Client: The target is a DUF7736 domain-containing protein from the Parcubacteria group.

Target sequence: MEKLFHIGDVLSVTTGYIVSSRQLDGISDIVKFMTGDNSLCRHQVPRASEECKPYLLEQYPQLRGVDASGVTSENWQKWIDEQVARFGEKLSVRPIPEERHKFRNPLDELQKLMGADKVIPISVY

Starting antibody Fv, numbered sequentially along each chain: VH: QVQLQQSGPELVRPGVSVKISCKGSGYTFTSYVLHWVKQSHAESLEWIGVIVPRSGYTNYNQKFKDKATMTVDISSSTAYLELARLTSEDSAIYYCARGDKGQNYLAYWGQGTLVTVSS VL: DIVMTQTPKFLLVSAGDKVTITCKASQSIGKNLTWYQQKPGQSPKLLIYYATNRHTGVPDRFTGSGYGTDFTFTISTVQAEDLAVYFCQQHFSNPYTFGGGTKVEIK

This is the structural model for those sequences.
């Protein structure tokens, strides 16, 4: 099953920079769709994004080499309009194979990131 | 009911410029890019470029960079293609076109504007 | 520029015949290939997008296939109303080039 995502959501995954108009919500939505993991919390999104990146580039190889490292809040709209002119406003995205996503307990993953001796806050996204 | 309505035919002498129009209706004009395409004969289509209406940003086929100027007027939901220093090679039908669902294939086409350059 | 080599240039067929048109890209374009139909006196009409997807309202007799460099468009049982010029277009990179067109005429 495919779903349409704005070019900014897709490029956020492929470039590793937040360039979506919905910022982290846009990235969370596309990786939840692509992995099939609706339980993903905010701290898990970077890992899921890295899992999804090669599959977006397989689907849309024209996105290889797009560089977002110079994007700021001041130039973002101009930059995204340039990408829209190059690639269109939206792309139809397929999910990744189920076996390529690592389903991990959000609390366990947060604890690993923060160290074993810390009090663990839980944020459900 | 997306519609792209283009201006009428132009018969012009070499060396002048023309400006043709494409009025978009039935959709939010600023939410979709517009493409321009040249048809010089029945089996020759050439992509001229694309314009992003909300900002006026353009992306041209290099072949047309010194020939064509794309602009928009958001208040009238109208895109323009200006063709400079016309020669007989510019005689063609010019189309505006828009993608479907924000994607980059051309689902909606204007009726075309015939430009004839007589020498 | 990506060159789209479309063959054949011309087909004269009878109603009911199968029509096959190919486009070959000079480099891989993934699935970024679109097929258009242009009937006499009309604007181009979208038939197939992303190589294989029929646009809404396009009859089942029109199909597309391919990925990468080699693409095929087929009319399984051509009808008199299918008299047209058919074009492919790539939208992988600027400039978004068209094939040279295939004129289909019905006897």
């Amino acid at each position: 099953m495919e779903k349409l995502f704005h070019i900014g959501d897709v490029l956020s995954v492929t470039t590793g920079y937040i360039v979506s108009s919905r910022q982290l919500d846009g990235i969370s939505d596309i990786v939840k769709f692509m992995t099939g993991d609706n339980s993903l919390c905010r701290h898990q999104v970077p890992r899921a994004s890295e899992e999804c990146k090669p599959y977006l580039l397989e689907q849309y190889p024209q996105l290889r080499g797009v560089d977002a490292s110079g994007v700021t809040s001041e130039n973002w709209q101009k930059w995204i309009d340039e990408q829209v002119a190059r690639f269109g406003e939206k792309l139809s995205v397929r999910p990744i194979p189920e076996e390529r996503h690592k389903f991990r307990n959000p609390l366990d993953e947060l604890q690993k990131l923060m160290g074993a001796d810390k009090v663990i806050p839980i944020s459900v996204y | 009911q997306v519609q792209l309505q283009q201006s009428g035919p132009e018969l012009v002498r070499p060396g002048v410029s023309v400006k043709i129009s494409c009025k978009g209706s039935g959709y939010t004009f600023t939410s979709y890019v517009l493409h321009w395409v040249k048809q010089s004969h029945a089996e020759s289509l050439e992509w001229i470029g694309v314009i992003v209406p909300r900002s006026g940003y353009t992306n041209y086929n290099q072949k047309f960079k010194d020939k064509a100027t794309m602009t928009v007027d958001i208040s009238s939901s109208t895109a323009y293609l200006e063709l400079a220093r016309l020669t007989s090679e510019d005689s063609a039908i010019y189309y505006c076109a828009r993608g479907d669902k924000g994607q980059n294939y051309l689902a909606y086409w204007g009726q075309g504007t015939l430009v004839t350059v007589s020498s | 520029d990506i060159v789209m080599t479309q063959t054949p240039k011309f087909l004269l067929v009878s109603a009911g015949d199968k029509v096959t048109i190919t486009c070959k890209a000079s480099q891989s374009i993934g699935k970024n290939l679109t097929w258009y139909q242009q009937k006499p006196g009309q604007s181009p009409k979208l038939l197939i997008y992303y190589a294989t997807n029929r646009h809404t309202g396009v009859p089942d007799r029109f199909t597309g296939s391919g990925y990468g460099t080699d693409f095929t468009f087929t009319i399984s049982t051509v009808q008199a109303e299918d008299l047209a010029v058919y074009f492919c277009q790539q939208h992988f990179s600027n400039p978004y080039t068209f094939g040279g067109g295939t004129k289909v005429e019905i006897k």

Consultant: Every structure and binding effect here is a computed estimate, not a measurement.

Client: Is light-chain F to T at position 92 a predicted upgrade?

Consultant: No, a large downgrade. In CDR-L3, F92 rests against target P61 and Q62; with threonine, no reliable binding arrangement emerges. The short, branched side chain may not reach that surface.

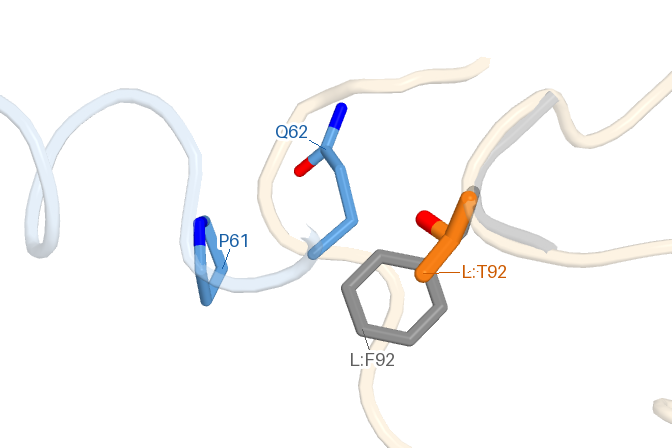
Light-chain F to T at position 92, overlaid on the earlier pose near target P61 and Q62, with the old side chain gray, the new orange and the target blue. These views use one predicted model apiece and draw its polar contacts as dashes; some don't hold up in repeat predictions, and the text doesn't count them.

Client: Might heavy-chain R to S at position 54, with S to G at 55, be expected to bind more poorly?

Consultant: Yes, much more poorly. Both CDR-H2 residues engage target D81, R54 through a salt bridge and S55 through a hydrogen bond. Losing the charge and hydroxyl together plausibly explains why the variant's placement becomes uncertain.

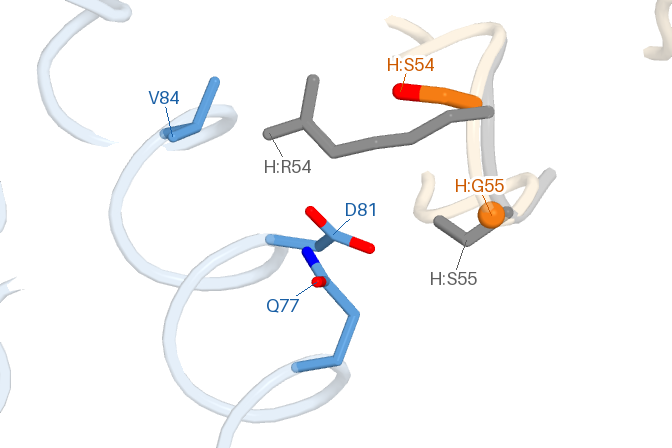
Heavy-chain R to S at position 54 and S to G at 55, overlaid near target Q77, D81 and V84.

Client: True or false: heavy-chain R to Y at position 54, with G to Y at 102, would outperform the starting design.

Consultant: False, it is predicted to underperform badly, with no dependable pose. Tyrosine cannot form the salt bridge to target D81, and a bulky ring may crowd CDR-H3, where G102 makes backbone hydrogen bonds with target E89 and K90. Either could be responsible.

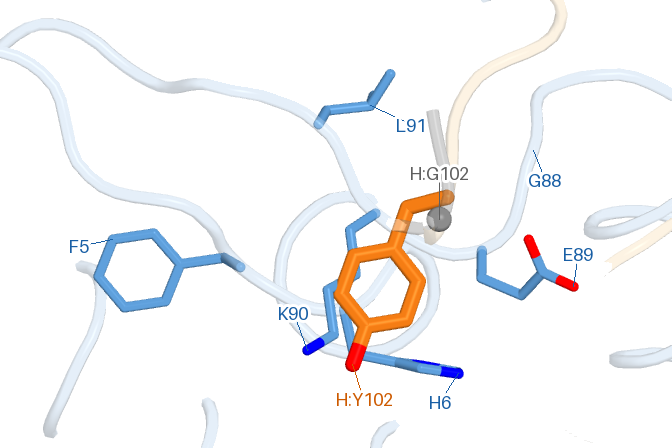
Heavy-chain G to Y at position 102, overlaid near target G88, E89 and K90.

Client: Tell me whether heavy-chain S to N at position 31, with K to L at 101, leaves predicted binding better or worse.

Consultant: Far worse. S31 only grazes target E89, while K101 lies against target L4. Leucine might seem suited to that neighbor, yet the variant finds no convincing placement. The contacts don't explain why.

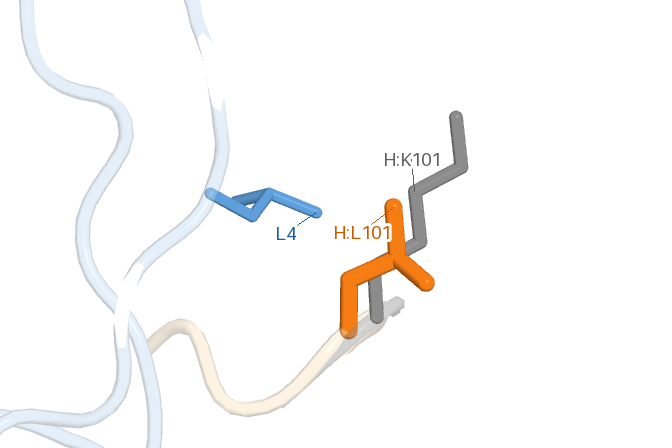
Heavy-chain K to L at position 101, overlaid near target L4.

Client: Heavy-chain Y to A at position 57, with G to D at 102: good idea or bad idea?

Consultant: Good idea; predicted affinity rises, and this becomes the best design so far. A57 still touches target D81 and E82 but gives up A85. D102 trades glycine's backbone hydrogen bonds for a salt bridge with target K90.

The pose shifts too: heavy-chain R54 reaches target Q77, and heavy-chain N59 hydrogen-bonds to the target A85 backbone. Heavy-chain K101 and N104 leave target L4 and F87, and light-chain K31 leaves target Y60. The new charge pair probably helps, but neither substitution is tested alone.

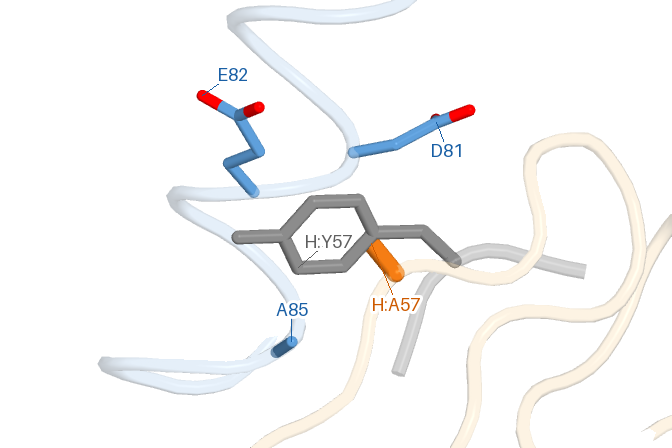
Heavy-chain Y to A at position 57, with target D81, E82 and A85.

Client: Is heavy-chain V to L at position 52, with N to I at 59, a predicted upgrade?

Consultant: No, a steep downgrade, without a trustworthy pose. V52 sits against target D81 and A85, where leucine may be too long. N59 touches target A85 and R86, and isoleucine cannot supply its hydrogen bond.

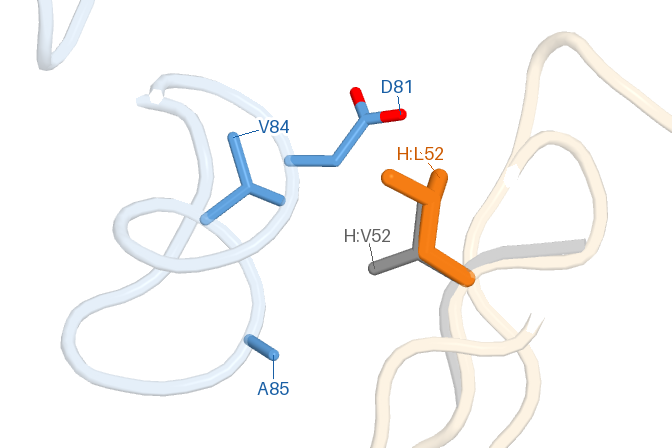
Heavy-chain V to L at position 52, overlaid near target D81, V84 and A85.

Client: Might heavy-chain Q to N at position 103 be expected to bind more poorly?

Consultant: No, it should bind better, and it is carried forward. Q103 now only brushes target E89, whereas N103 settles against it and forms a hydrogen bond. The shorter amide seems better placed, although heavy-chain N104 loses contact with target G88.

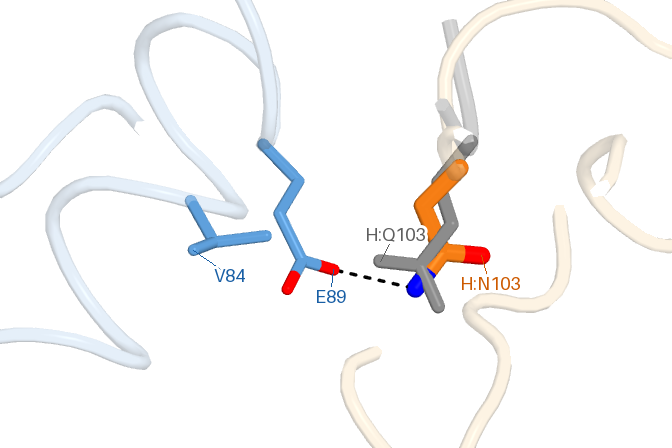
Heavy-chain Q to N at position 103, with target V84 and E89.

Client: True or false: heavy-chain S to G at position 31, plus light-chain K to R at 31 and F to Q at 92, would outperform the best design so far.

Consultant: True, it is predicted to, and all three stay. Heavy-chain position 31 has no consistent contact either way. In CDR-L1, K31 merely touches target E2, while R31 forms a salt bridge with it and a hydrogen bond to target S92.

Light-chain Q92 keeps phenylalanine's contact with target Y60 and backbone hydrogen bond to Q62, adding a bond to the target Q59 backbone. Light-chain N32 also gains a hydrogen bond to target Y60. These polar links probably help, though the credit can't be divided.

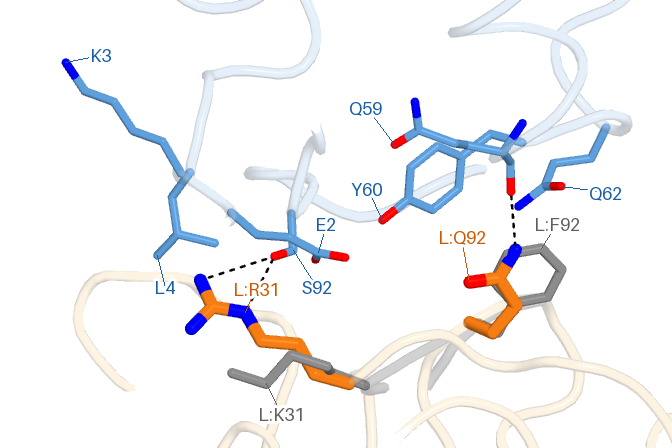
Light-chain F to Q at position 92 and K to R at 31, with target E2, Q59, Y60, Q62 and S92.

Client: Tell me whether light-chain R to H at position 31, N to S at 32 and S to F at 93 leave predicted binding better or worse.

Consultant: Much worse. H31 hydrogen-bonds to target E2 and S92 but lacks the salt bridge. S32 drops the bond to target Y60, and light-chain Y67 no longer rests against target E2. F93 meets target Q62 more fully than serine does, apparently without compensating.

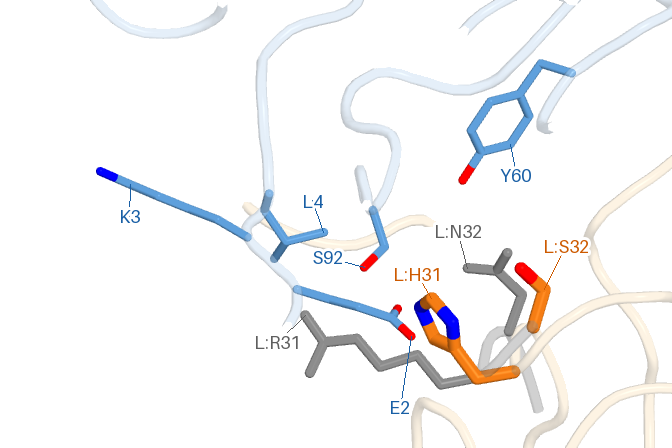
Light-chain R to H at position 31 and N to S at 32, with target E2, Y60 and S92.

Client: Light-chain R to S at position 31 alone: good idea or bad idea?

Consultant: Bad idea; predicted binding drops. Serine hydrogen-bonds to target E2, but the salt bridge and the contact with target S92 disappear. Light-chain Y67 loses its hydrogen bond to target E2 while gaining contact with target R94. Arginine's reach and charge both seem useful.

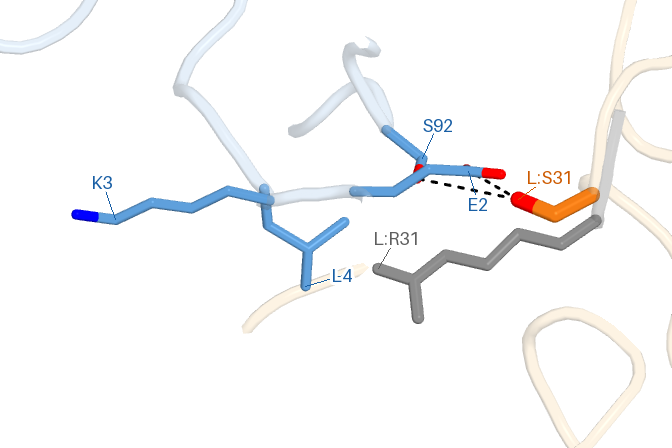
Light-chain R to S at position 31, with target E2, L4 and S92.

Client: Is light-chain Y to P at position 50 a predicted upgrade?

Consultant: No, a major downgrade. In CDR-L2, Y50 covers hydrophobic target L4, while proline makes no lasting contact. Light-chain R31 also loses its hydrogen bond to target S92, so the ring may support neighboring contacts too.

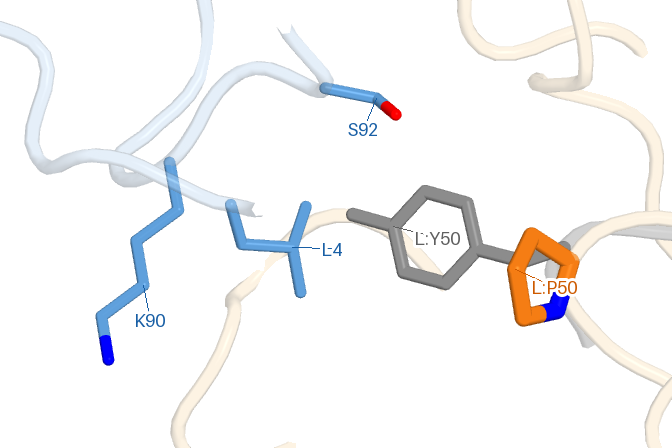
Light-chain Y to P at position 50, with target L4, K90 and S92.

Client: Might light-chain S to E at position 93 be expected to bind more poorly?

Consultant: No, binding should be similar, so serine stays. Both residues only skim target Q62, and the added charge appears to find no partner.

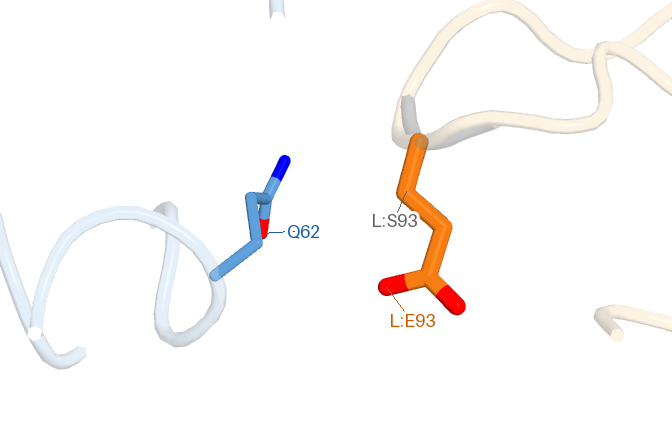
Light-chain S to E at position 93, with target Q62.

Client: True or false: heavy-chain T to S at position 58 would outperform the best design so far.

Consultant: False, a near tie is predicted, and threonine stays. Either residue hardly meets target A85, so the methyl group probably contributes little.

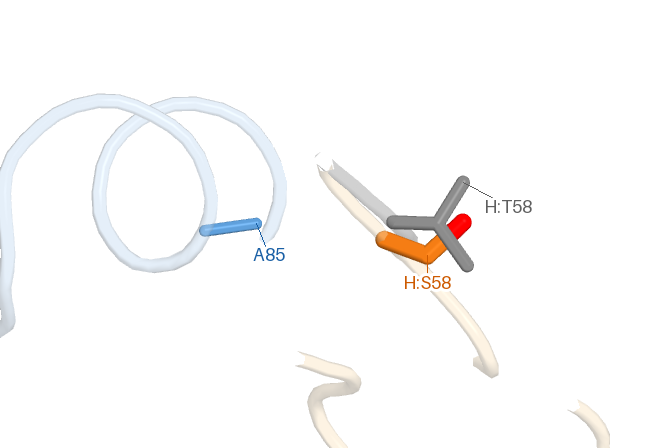
Heavy-chain T to S at position 58, with target A85.

Client: Tell me whether heavy-chain N to L at position 59, with D to N at 102, leaves predicted binding better or worse.

Consultant: Far worse, with no credible pose. N59 lies against target A85 and R86, where leucine may fit poorly, and neutral N102 cannot keep the salt bridge to target K90. Their separate effects are unknown.

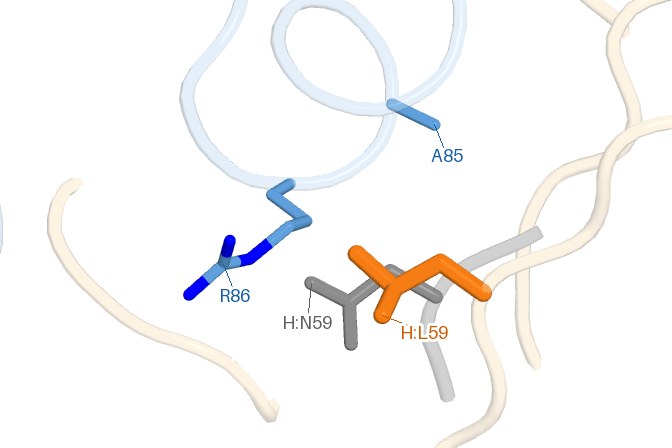
Heavy-chain N to L at position 59, overlaid near target A85 and R86.

Client: Which design is best overall?

Consultant: The one carrying heavy-chain S to G at position 31, Y to A at 57, G to D at 102 and Q to N at 103, plus light-chain K to R at 31 and F to Q at 92. It is predicted to bind far better than the start, with a confidently modelled interface.

Its sequence is: VH: QVQLQQSGPELVRPGVSVKISCKGSGYTFTGYVLHWVKQSHAESLEWIGVIVPRSGATNYNQKFKDKATMTVDISSSTAYLELARLTSEDSAIYYCARGDKDNNYLAYWGQGTLVTVSS VL: DIVMTQTPKFLLVSAGDKVTITCKASQSIGRNLTWYQQKPGQSPKLLIYYATNRHTGVPDRFTGSGYGTDFTFTISTVQAEDLAVYFCQQHQSNPYTFGGGTKVEIK

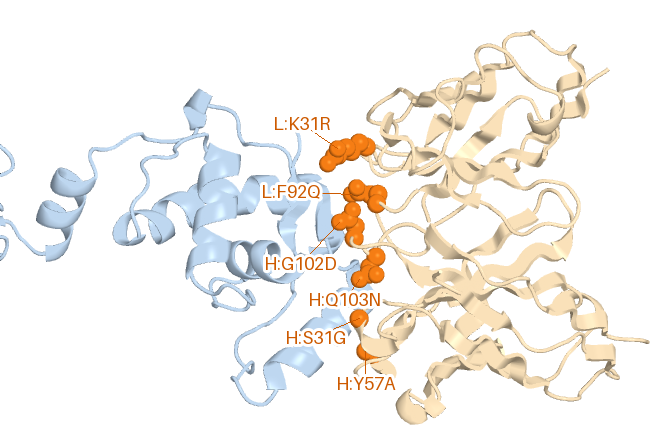
The final complex, with the target pale blue, the binder pale orange and side chains differing from the start as orange spheres.

Client: What does this target want from a binder?

Consultant: The predictions favor complementary charges: heavy-chain R54 for target D81, supported by the S55 hydroxyl; heavy-chain D102 for target K90; and light-chain R31 for target E2. They favor an aromatic ring at light-chain 50 against target L4, and amides at light-chain 32 and 92 around target Q59, Y60 and Q62.

Compact heavy-chain V52, A57 and N59 suit the target helix from D81 to R86. Asparagine is preferred at heavy-chain 103, although its bond to target E89 is not evident in the final model.

Avoid removing those charges, or placing proline at light-chain 50 or threonine at light-chain 92. Larger hydrophobic residues at heavy-chain 52, 59 and 102 also look risky, though they appear only in combined substitutions. Heavy-chain 58 and light-chain 93 seem to offer some freedom but little gain.